# A nanobody against Helicobacter pylori single-stranded DNA-binding protein

The nanobody covers a patch of the SSB domain of Helicobacter pylori single-stranded DNA-binding protein where a short helix lies beside the C-terminal strand, with loops around the rim. All structures and binding outcomes described here are computed predictions, and none comes from an experiment.

Target sequence: MFNKVIMVGRLTRNVELKYLPSGSAAATIGLATSRRFKKQDGTLGEEVCFIDARLFGRTAEIANQYLSKGSSVLIEGRLTYESWMDQTGKKNSRHTITADSLQFMD

Starting nanobody: EVQLVESGGGLVQPGGSLRLSCAASGFDFSSYPMSWVRQAPGKGLEWIGRIRASGSAYYNPSLKSLVTISRDNSKNTLYLQMNSLRAEDTATYYCARLEMIDVRTNKGYFIWGQGTTVTVSS

Folding the sequences together gives this model.
Amino acid sequence: MFNKVIMVGRLTRNVELKYLPSGSAAATIGLATSRRFKKQDGTLGEEVCFIDARLFGRTAEIANQYLSKGSSVLIEGRLTYESWMDQTGKKNSRHTITADSLQFMD
Amino acid sequence: EVQLVESGGGLVQPGGSLRLSCAASGFDFSSYPMSWVRQAPGKGLEWIGRIRASGSAYYNPSLKSLVTISRDNSKNTLYLQMNSLRAEDTATYYCARLEMIDVRTNKGYFIWGQGTTVTVSS
């Protein structure tokens, strides 16, 4: 099975860092990527996609230290489906990117 | 291409002061946090500190009283002010910028320049 995501995007907010019970760091970054295109009437349109990405271990700490809202990055990883039951018993889900690598783009 | 060029090193007497510069080019300097590191002869790399794009700096606790990191985004230049220098501060000093994070190897990869050498000696 093959699952790969490659995206250039900008951070929508500062990095959210936490430590897991194991003591390992986990970071969540919000990303936005956009696509500009020509509409049928000749005017320009824009699509924006928002997605969170996750990093773990020492790299989560590095991301927290060096990335901030507005940073432009190329991310590679896999698409991950997350689901959970909230405190009201409602099922929730979302897709995230589990990162393999991240580099600055400018 | 990204380039970082350190300058301002030289010979200084113990107790003296020195300001190092790092000229940056090939990227939007004002958008990046920057770091200073040093390497004493025969030793490993020692992290001195980093400075956010906003100008907020964070330092190695063992060096905090001796150094100040600043930046001038209009000149694409990073600075390291060093005071009360000691023989143990003899080292090659590098500025650095994070290039890539590789989660699979659990490492960050930095670009740095060729360095500028500071010698503290009588």

Residues are numbered sequentially along each chain, without an antibody numbering scheme. Each trial modifies the parent, meaning the best design so far, and is compared with it.

Trial 1. M100L/D102L is computed to be strongly unfavorable. Both CDR3 residues make only light contact in the parent, M100 with target S101, L102 and Q103, and D102 with target T59, D100 and S101. The variant has no reliable placement on the target, and these faint contacts do not explain why.

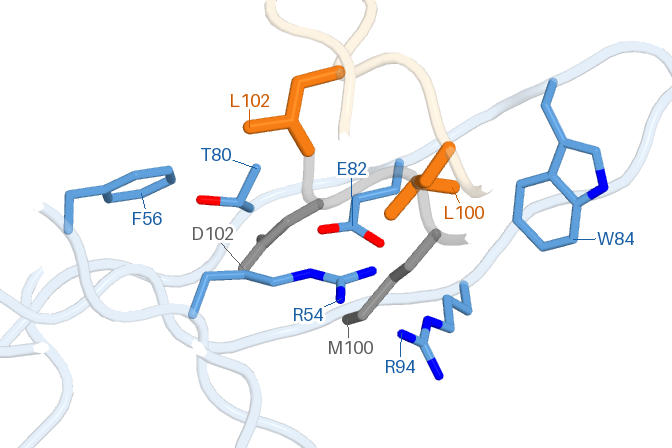
M100L/D102L near target R54, F56 and W84, with old side chains in gray, new ones in orange and target residues in blue. Here and below, any dashes link polar atoms that lie close in one sampled model; the description keeps to bonds found in a majority of the models.

Trial 2. With D102N/N106Y, predicted binding is much weaker. Binder N106 originally rests against target R58 and hydrogen-bonds to the backbone of R58 and T59, at the start of the helix. The new pose is uncertain. Tyrosine may be too large here, but the removal of charge at binder position 102 could also matter.

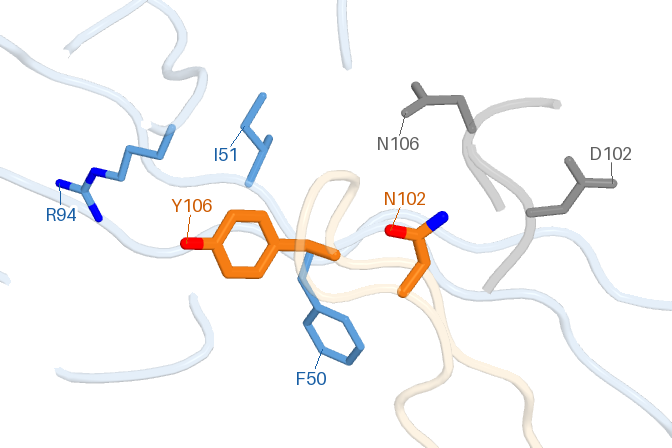
D102N/N106Y with target F50, I51 and R94.

Trial 3. I101M is expected to hurt badly. Binder I101 nestles among target T59, I62, A63 and L102 while pairing its backbone with that of target L102. Methionine yields no dependable pose. It is also hydrophobic, so its flexible, unbranched shape may be what suits this hollow poorly.

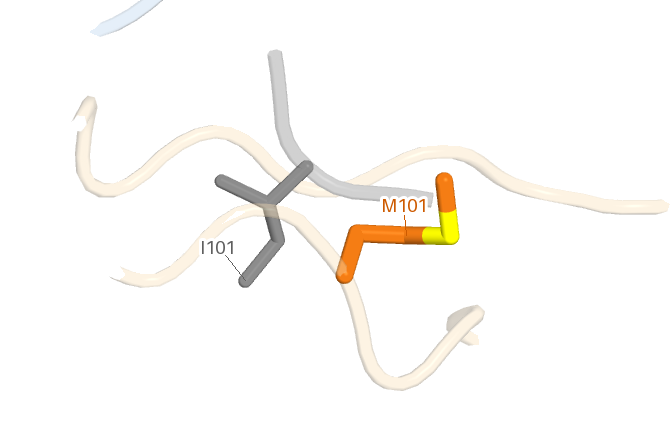
Close-up of the binder's I101M substitution.

Trial 4. The D28K/R52G variant is expected to be a far weaker binder. In the parent, D28 lies near the like-charged target D106, and R52 grazes target N64, Q65 and L67. Reversing the aspartate's charge could in principle relieve repulsion, yet the complex becomes poorly defined. Neither substitution can be blamed separately.

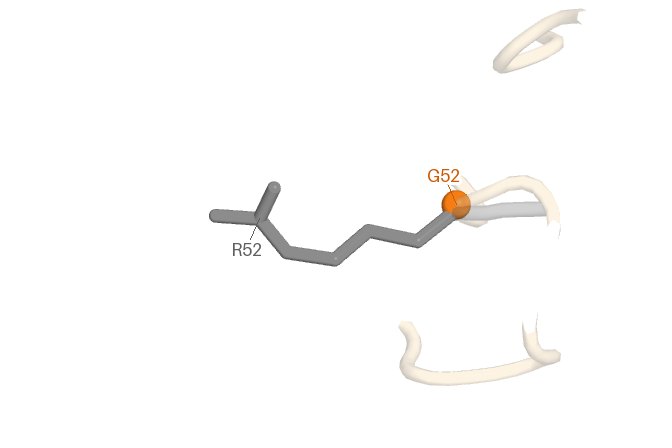
Close-up of the binder's R52G substitution.

Trial 5. S31K/P33W makes predicted binding much weaker. In CDR1, S31 skims target D106 and P33 sits against target Y66. The variant finds no convincing fit, perhaps because tryptophan needs much more room than proline, although the lysine may contribute.

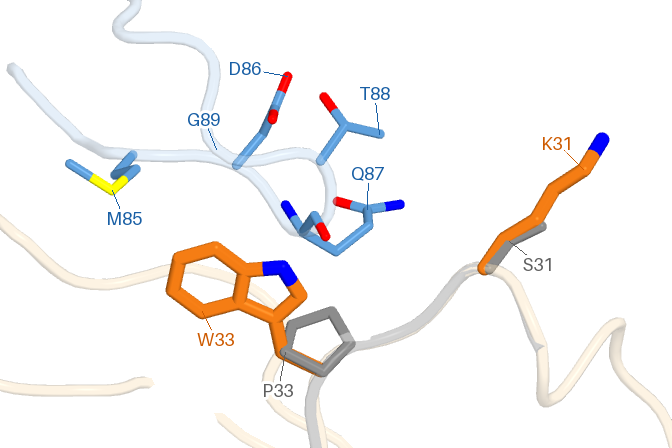
S31K/P33W beside target M85, D86 and Q87.

Trial 6. V103Y is computed to be highly unfavorable. Binder V103 contacts target L55, T59, A99 and D100, and forms a backbone hydrogen bond with D100. With tyrosine, the binding mode is unresolved. A large ring plausibly cannot fit while the two backbones stay paired.

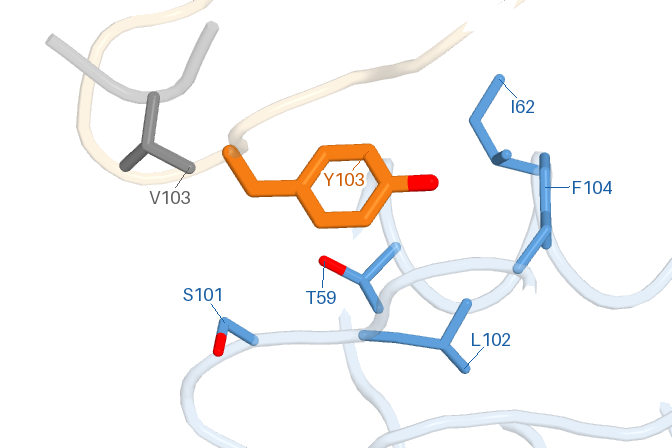
V103Y with target T59, I62, L102 and F104.

Trial 7. Y32R/L98W is expected to hurt greatly. Binder Y32 lies against target F104 and D106, while binder L98 touches target I62, Y66 and F104. Both substitutions thus alter the cover over a hydrophobic patch, one adding charge and the other bulk. Either could explain why no trustworthy pose remains.

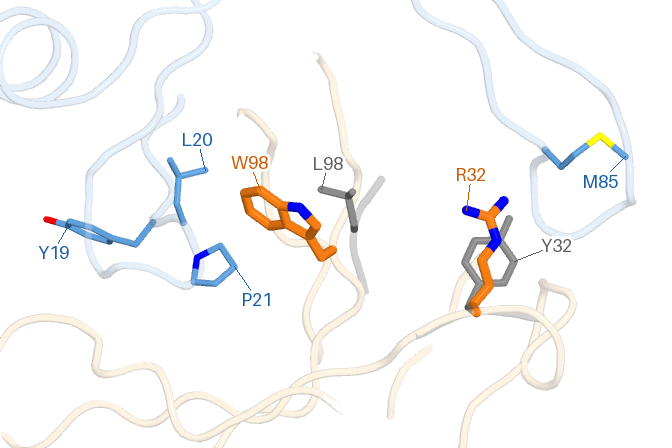
Y32R/L98W with target Y19, L20, P21 and M85.

Trial 8. For R104K/K107E, predicted binding is far weaker. Binder R104 leans on target D100, close to the positive target K4, and binder K107 only brushes target T59 and I62. The variant cannot be placed with confidence, which may reflect the loss of arginine, the charge reversal or both.

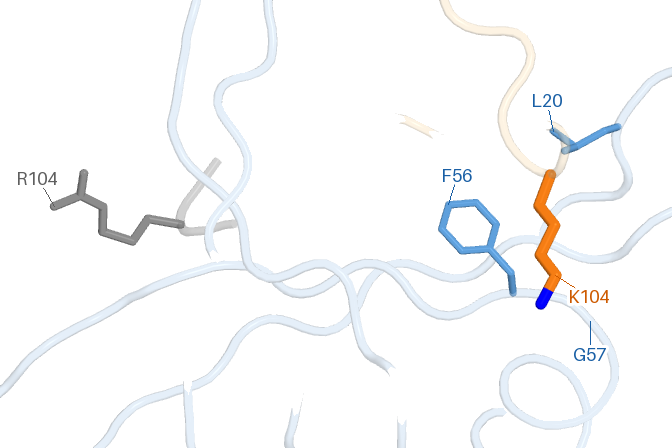
R104K with target L20, F56 and G57.

Trial 9. R104H is computed to be very unfavorable. A mostly neutral histidine should ease repulsion from target K4, but no clear binding mode emerges. Together with the preceding trial, this suggests that arginine's reach and broad charged tip are useful beside target D100.

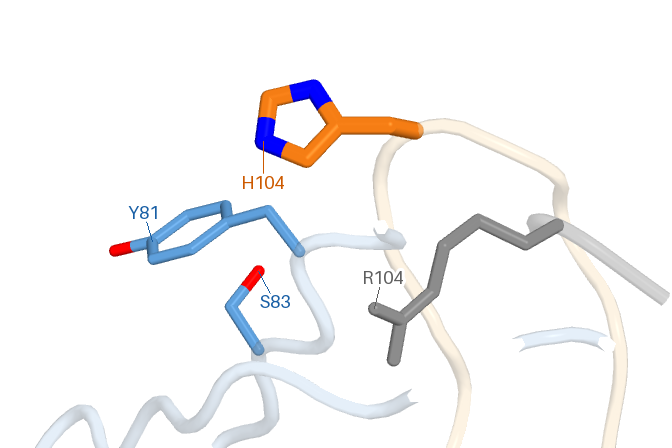
R104H with target Y81 and S83.

Trial 10. I101F is expected to give a much weaker binder. The parent's isoleucine fits between the target helix and target L102, whereas the phenylalanine's contacts are uncertain. As with methionine, hydrophobicity alone seems insufficient, and the rigid ring may be too wide.

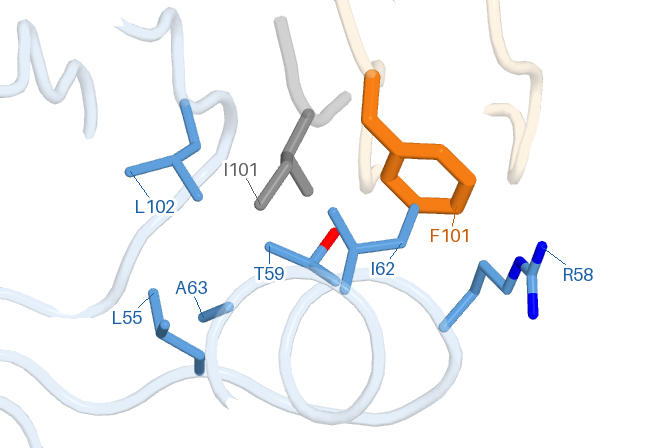
I101F among target L55, T59, I62, A63 and L102.

Trial 11. V103H/K107R is expected to hurt severely. Binder position 107, on the fringe of the interface, keeps its charge, while position 103 trades a compact contact with target L55 and A99 for a polar ring. The pose is again unreliable. The V103Y result makes histidine the likelier cause, without isolating it.

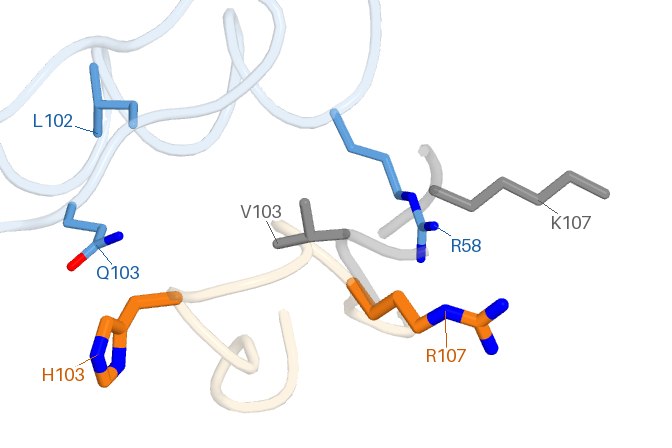
V103H/K107R with target R58, L102 and Q103.

Trial 12. With I101L, predicted binding is stronger. Leucine keeps the contacts with target T59, I62, A63 and L102, including the backbone hydrogen bond. Elsewhere, binder R104 is no longer close to target K4, binder V103 loses contact with target T59, and binder E99 loses its backbone bond to target F104. These mixed changes do not clearly explain the gain. Given the methionine and phenylalanine results, the hollow seems to prefer a branched aliphatic side chain, with leucine's shape fitting best. I101L is carried forward.

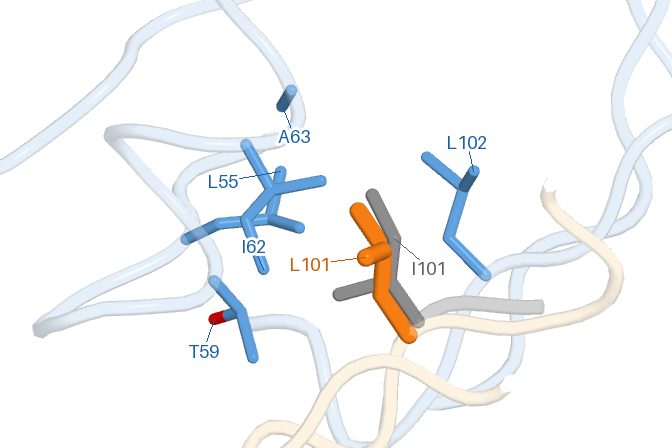
I101L among target L55, T59, I62, A63 and L102.

Trial 13. R52S/M100Y is computed to be strongly unfavorable. In this parent, R52 hydrogen-bonds to the backbone of target L67 and M100 rests on target Q103. The variant has no well-defined pose. Serine may fall short of that backbone, or tyrosine may crowd the strand, and this trial alone cannot separate the two.

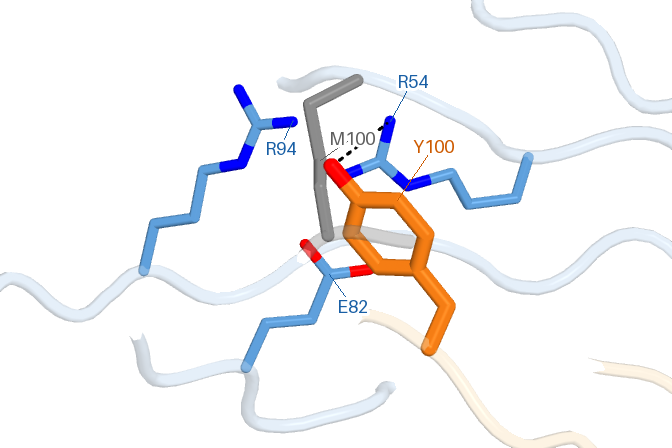
M100Y with target R54, E82 and R94.

Trial 14. R52S/G108A is expected to help. Serine gives up the bond to target L67 and just grazes target S68, while alanine packs against target I62, which glycine hardly reached. Around target Y66, binder P33 loses contact and binder S35 switches from hydrogen bonding to packing. Framework W47 now meets target Q65 and Y66. The added methyl plausibly fills a small gap, but the credit belongs to the pair. Since R52S is tolerated here, M100Y is the likelier problem in trial 13. R52S and G108A both join the parent.

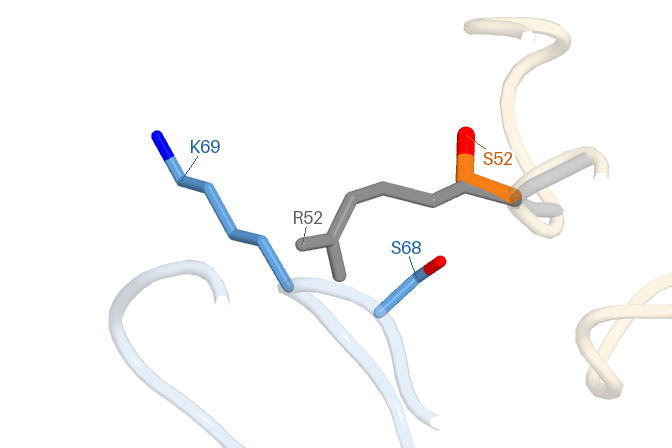
R52S beside target S68 and K69.

Trial 15. E99N is computed to be slightly favorable. The backbone hydrogen bond from binder position 99 to target F104, present again in this parent, persists with asparagine. The contacts offer no explanation, though removing a negative charge near the target's acidic C-terminal end might help. E99N is kept.

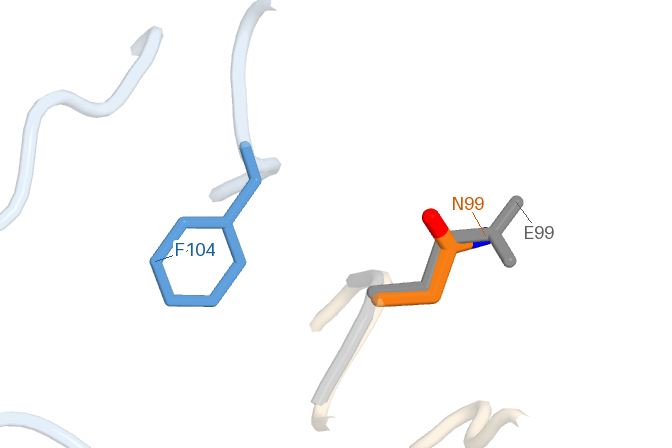
E99N beside target F104.

Trial 16. N106D makes predicted binding weaker. Aspartate retains asparagine's packing and hydrogen bond at target R58 and adds a bond to the backbone of target T59. Contacts also shift farther away: binder Y32 stops packing against target D106, and binder P33 moves from target F104 to Y66. Aspartate often suits the start of a helix, so the local chemistry does not explain the loss. An extra hydrogen bond need not improve a design, and the parent stays.

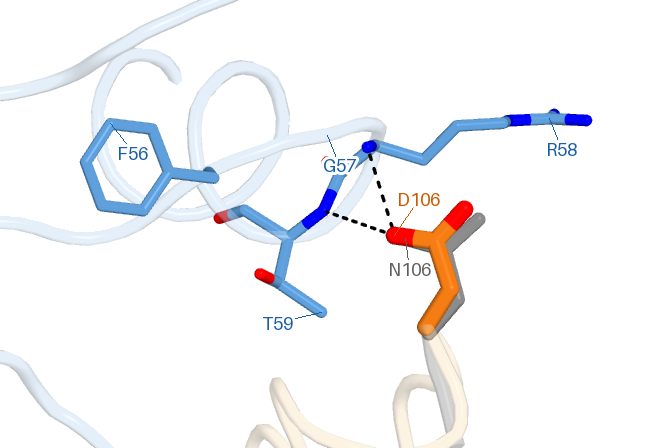
N106D with target F56, G57, R58 and T59.

Trial 17. Y58A leaves predicted binding about the same. Binder Y58, in CDR2, hydrogen-bonds to target N14, whereas alanine makes no lasting contact. Binder R50 trades hydrogen bonds for packing at target Q65 and S68. Target D106 gains a salt bridge with binder R97 but loses packing with binder Y32. The tyrosine's bond may be dispensable, or these shifts may offset its loss. The parent keeps Y58.

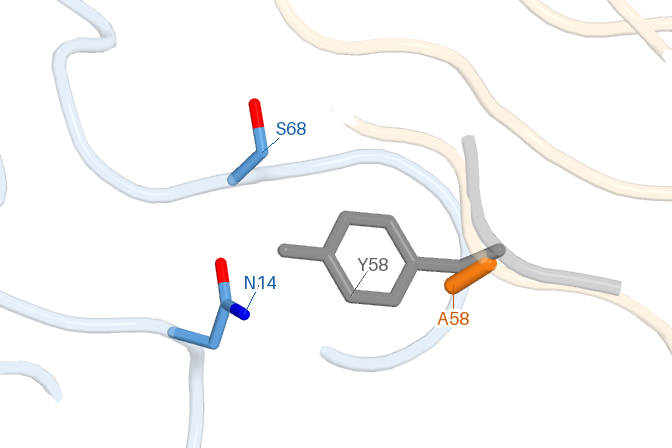
Y58A with target N14 and S68.

The best design carries R52S/E99N/I101L/G108A and is expected to be a far stronger binder than the starting nanobody, with a confidently modelled interface.

Final sequence: EVQLVESGGGLVQPGGSLRLSCAASGFDFSSYPMSWVRQAPGKGLEWIGRISASGSAYYNPSLKSLVTISRDNSKNTLYLQMNSLRAEDTATYYCARLNMLDVRTNKAYFIWGQGTTVTVSS

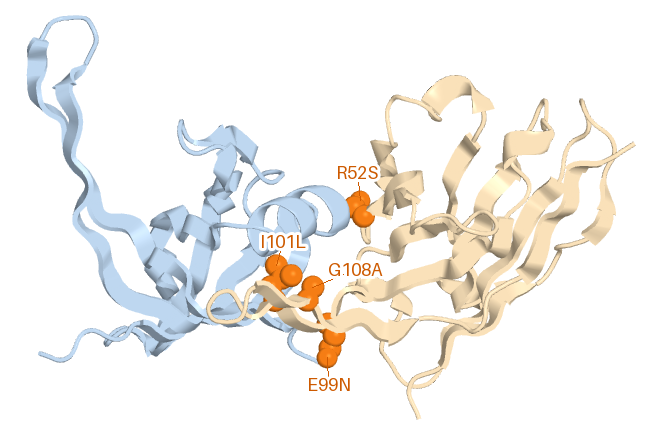
The final complex, with the target in pale blue, the binder in pale orange and the R52S/E99N/I101L/G108A side chains as orange spheres.

The predictions favor a CDR3 that runs along the target's C-terminal strand, with binder N99, L101 and V103 pairing their backbones with target F104, L102 and D100, respectively. On the binder, position 101 does best with leucine, 103 with compact valine, 104 with arginine and 106 with neutral asparagine. Asparagine has a slight edge over glutamate at 99, and alanine at 108 is favored together with serine at 52.

Around that strand pairing, the favored design covers target I62, Y66 and F104 with largely nonpolar side chains, namely binder Y32, P33, W47, L98, A108 and F110. Binder R50 supplies hydrogen bonds to the target backbone at the end of the helix. The predictions argue against rings at binder positions 101, 103 and 104, methionine at 101 and aspartate at 106. Large aromatics at binder positions 33, 98, 100 and 106 also look risky, although that evidence comes only from paired substitutions.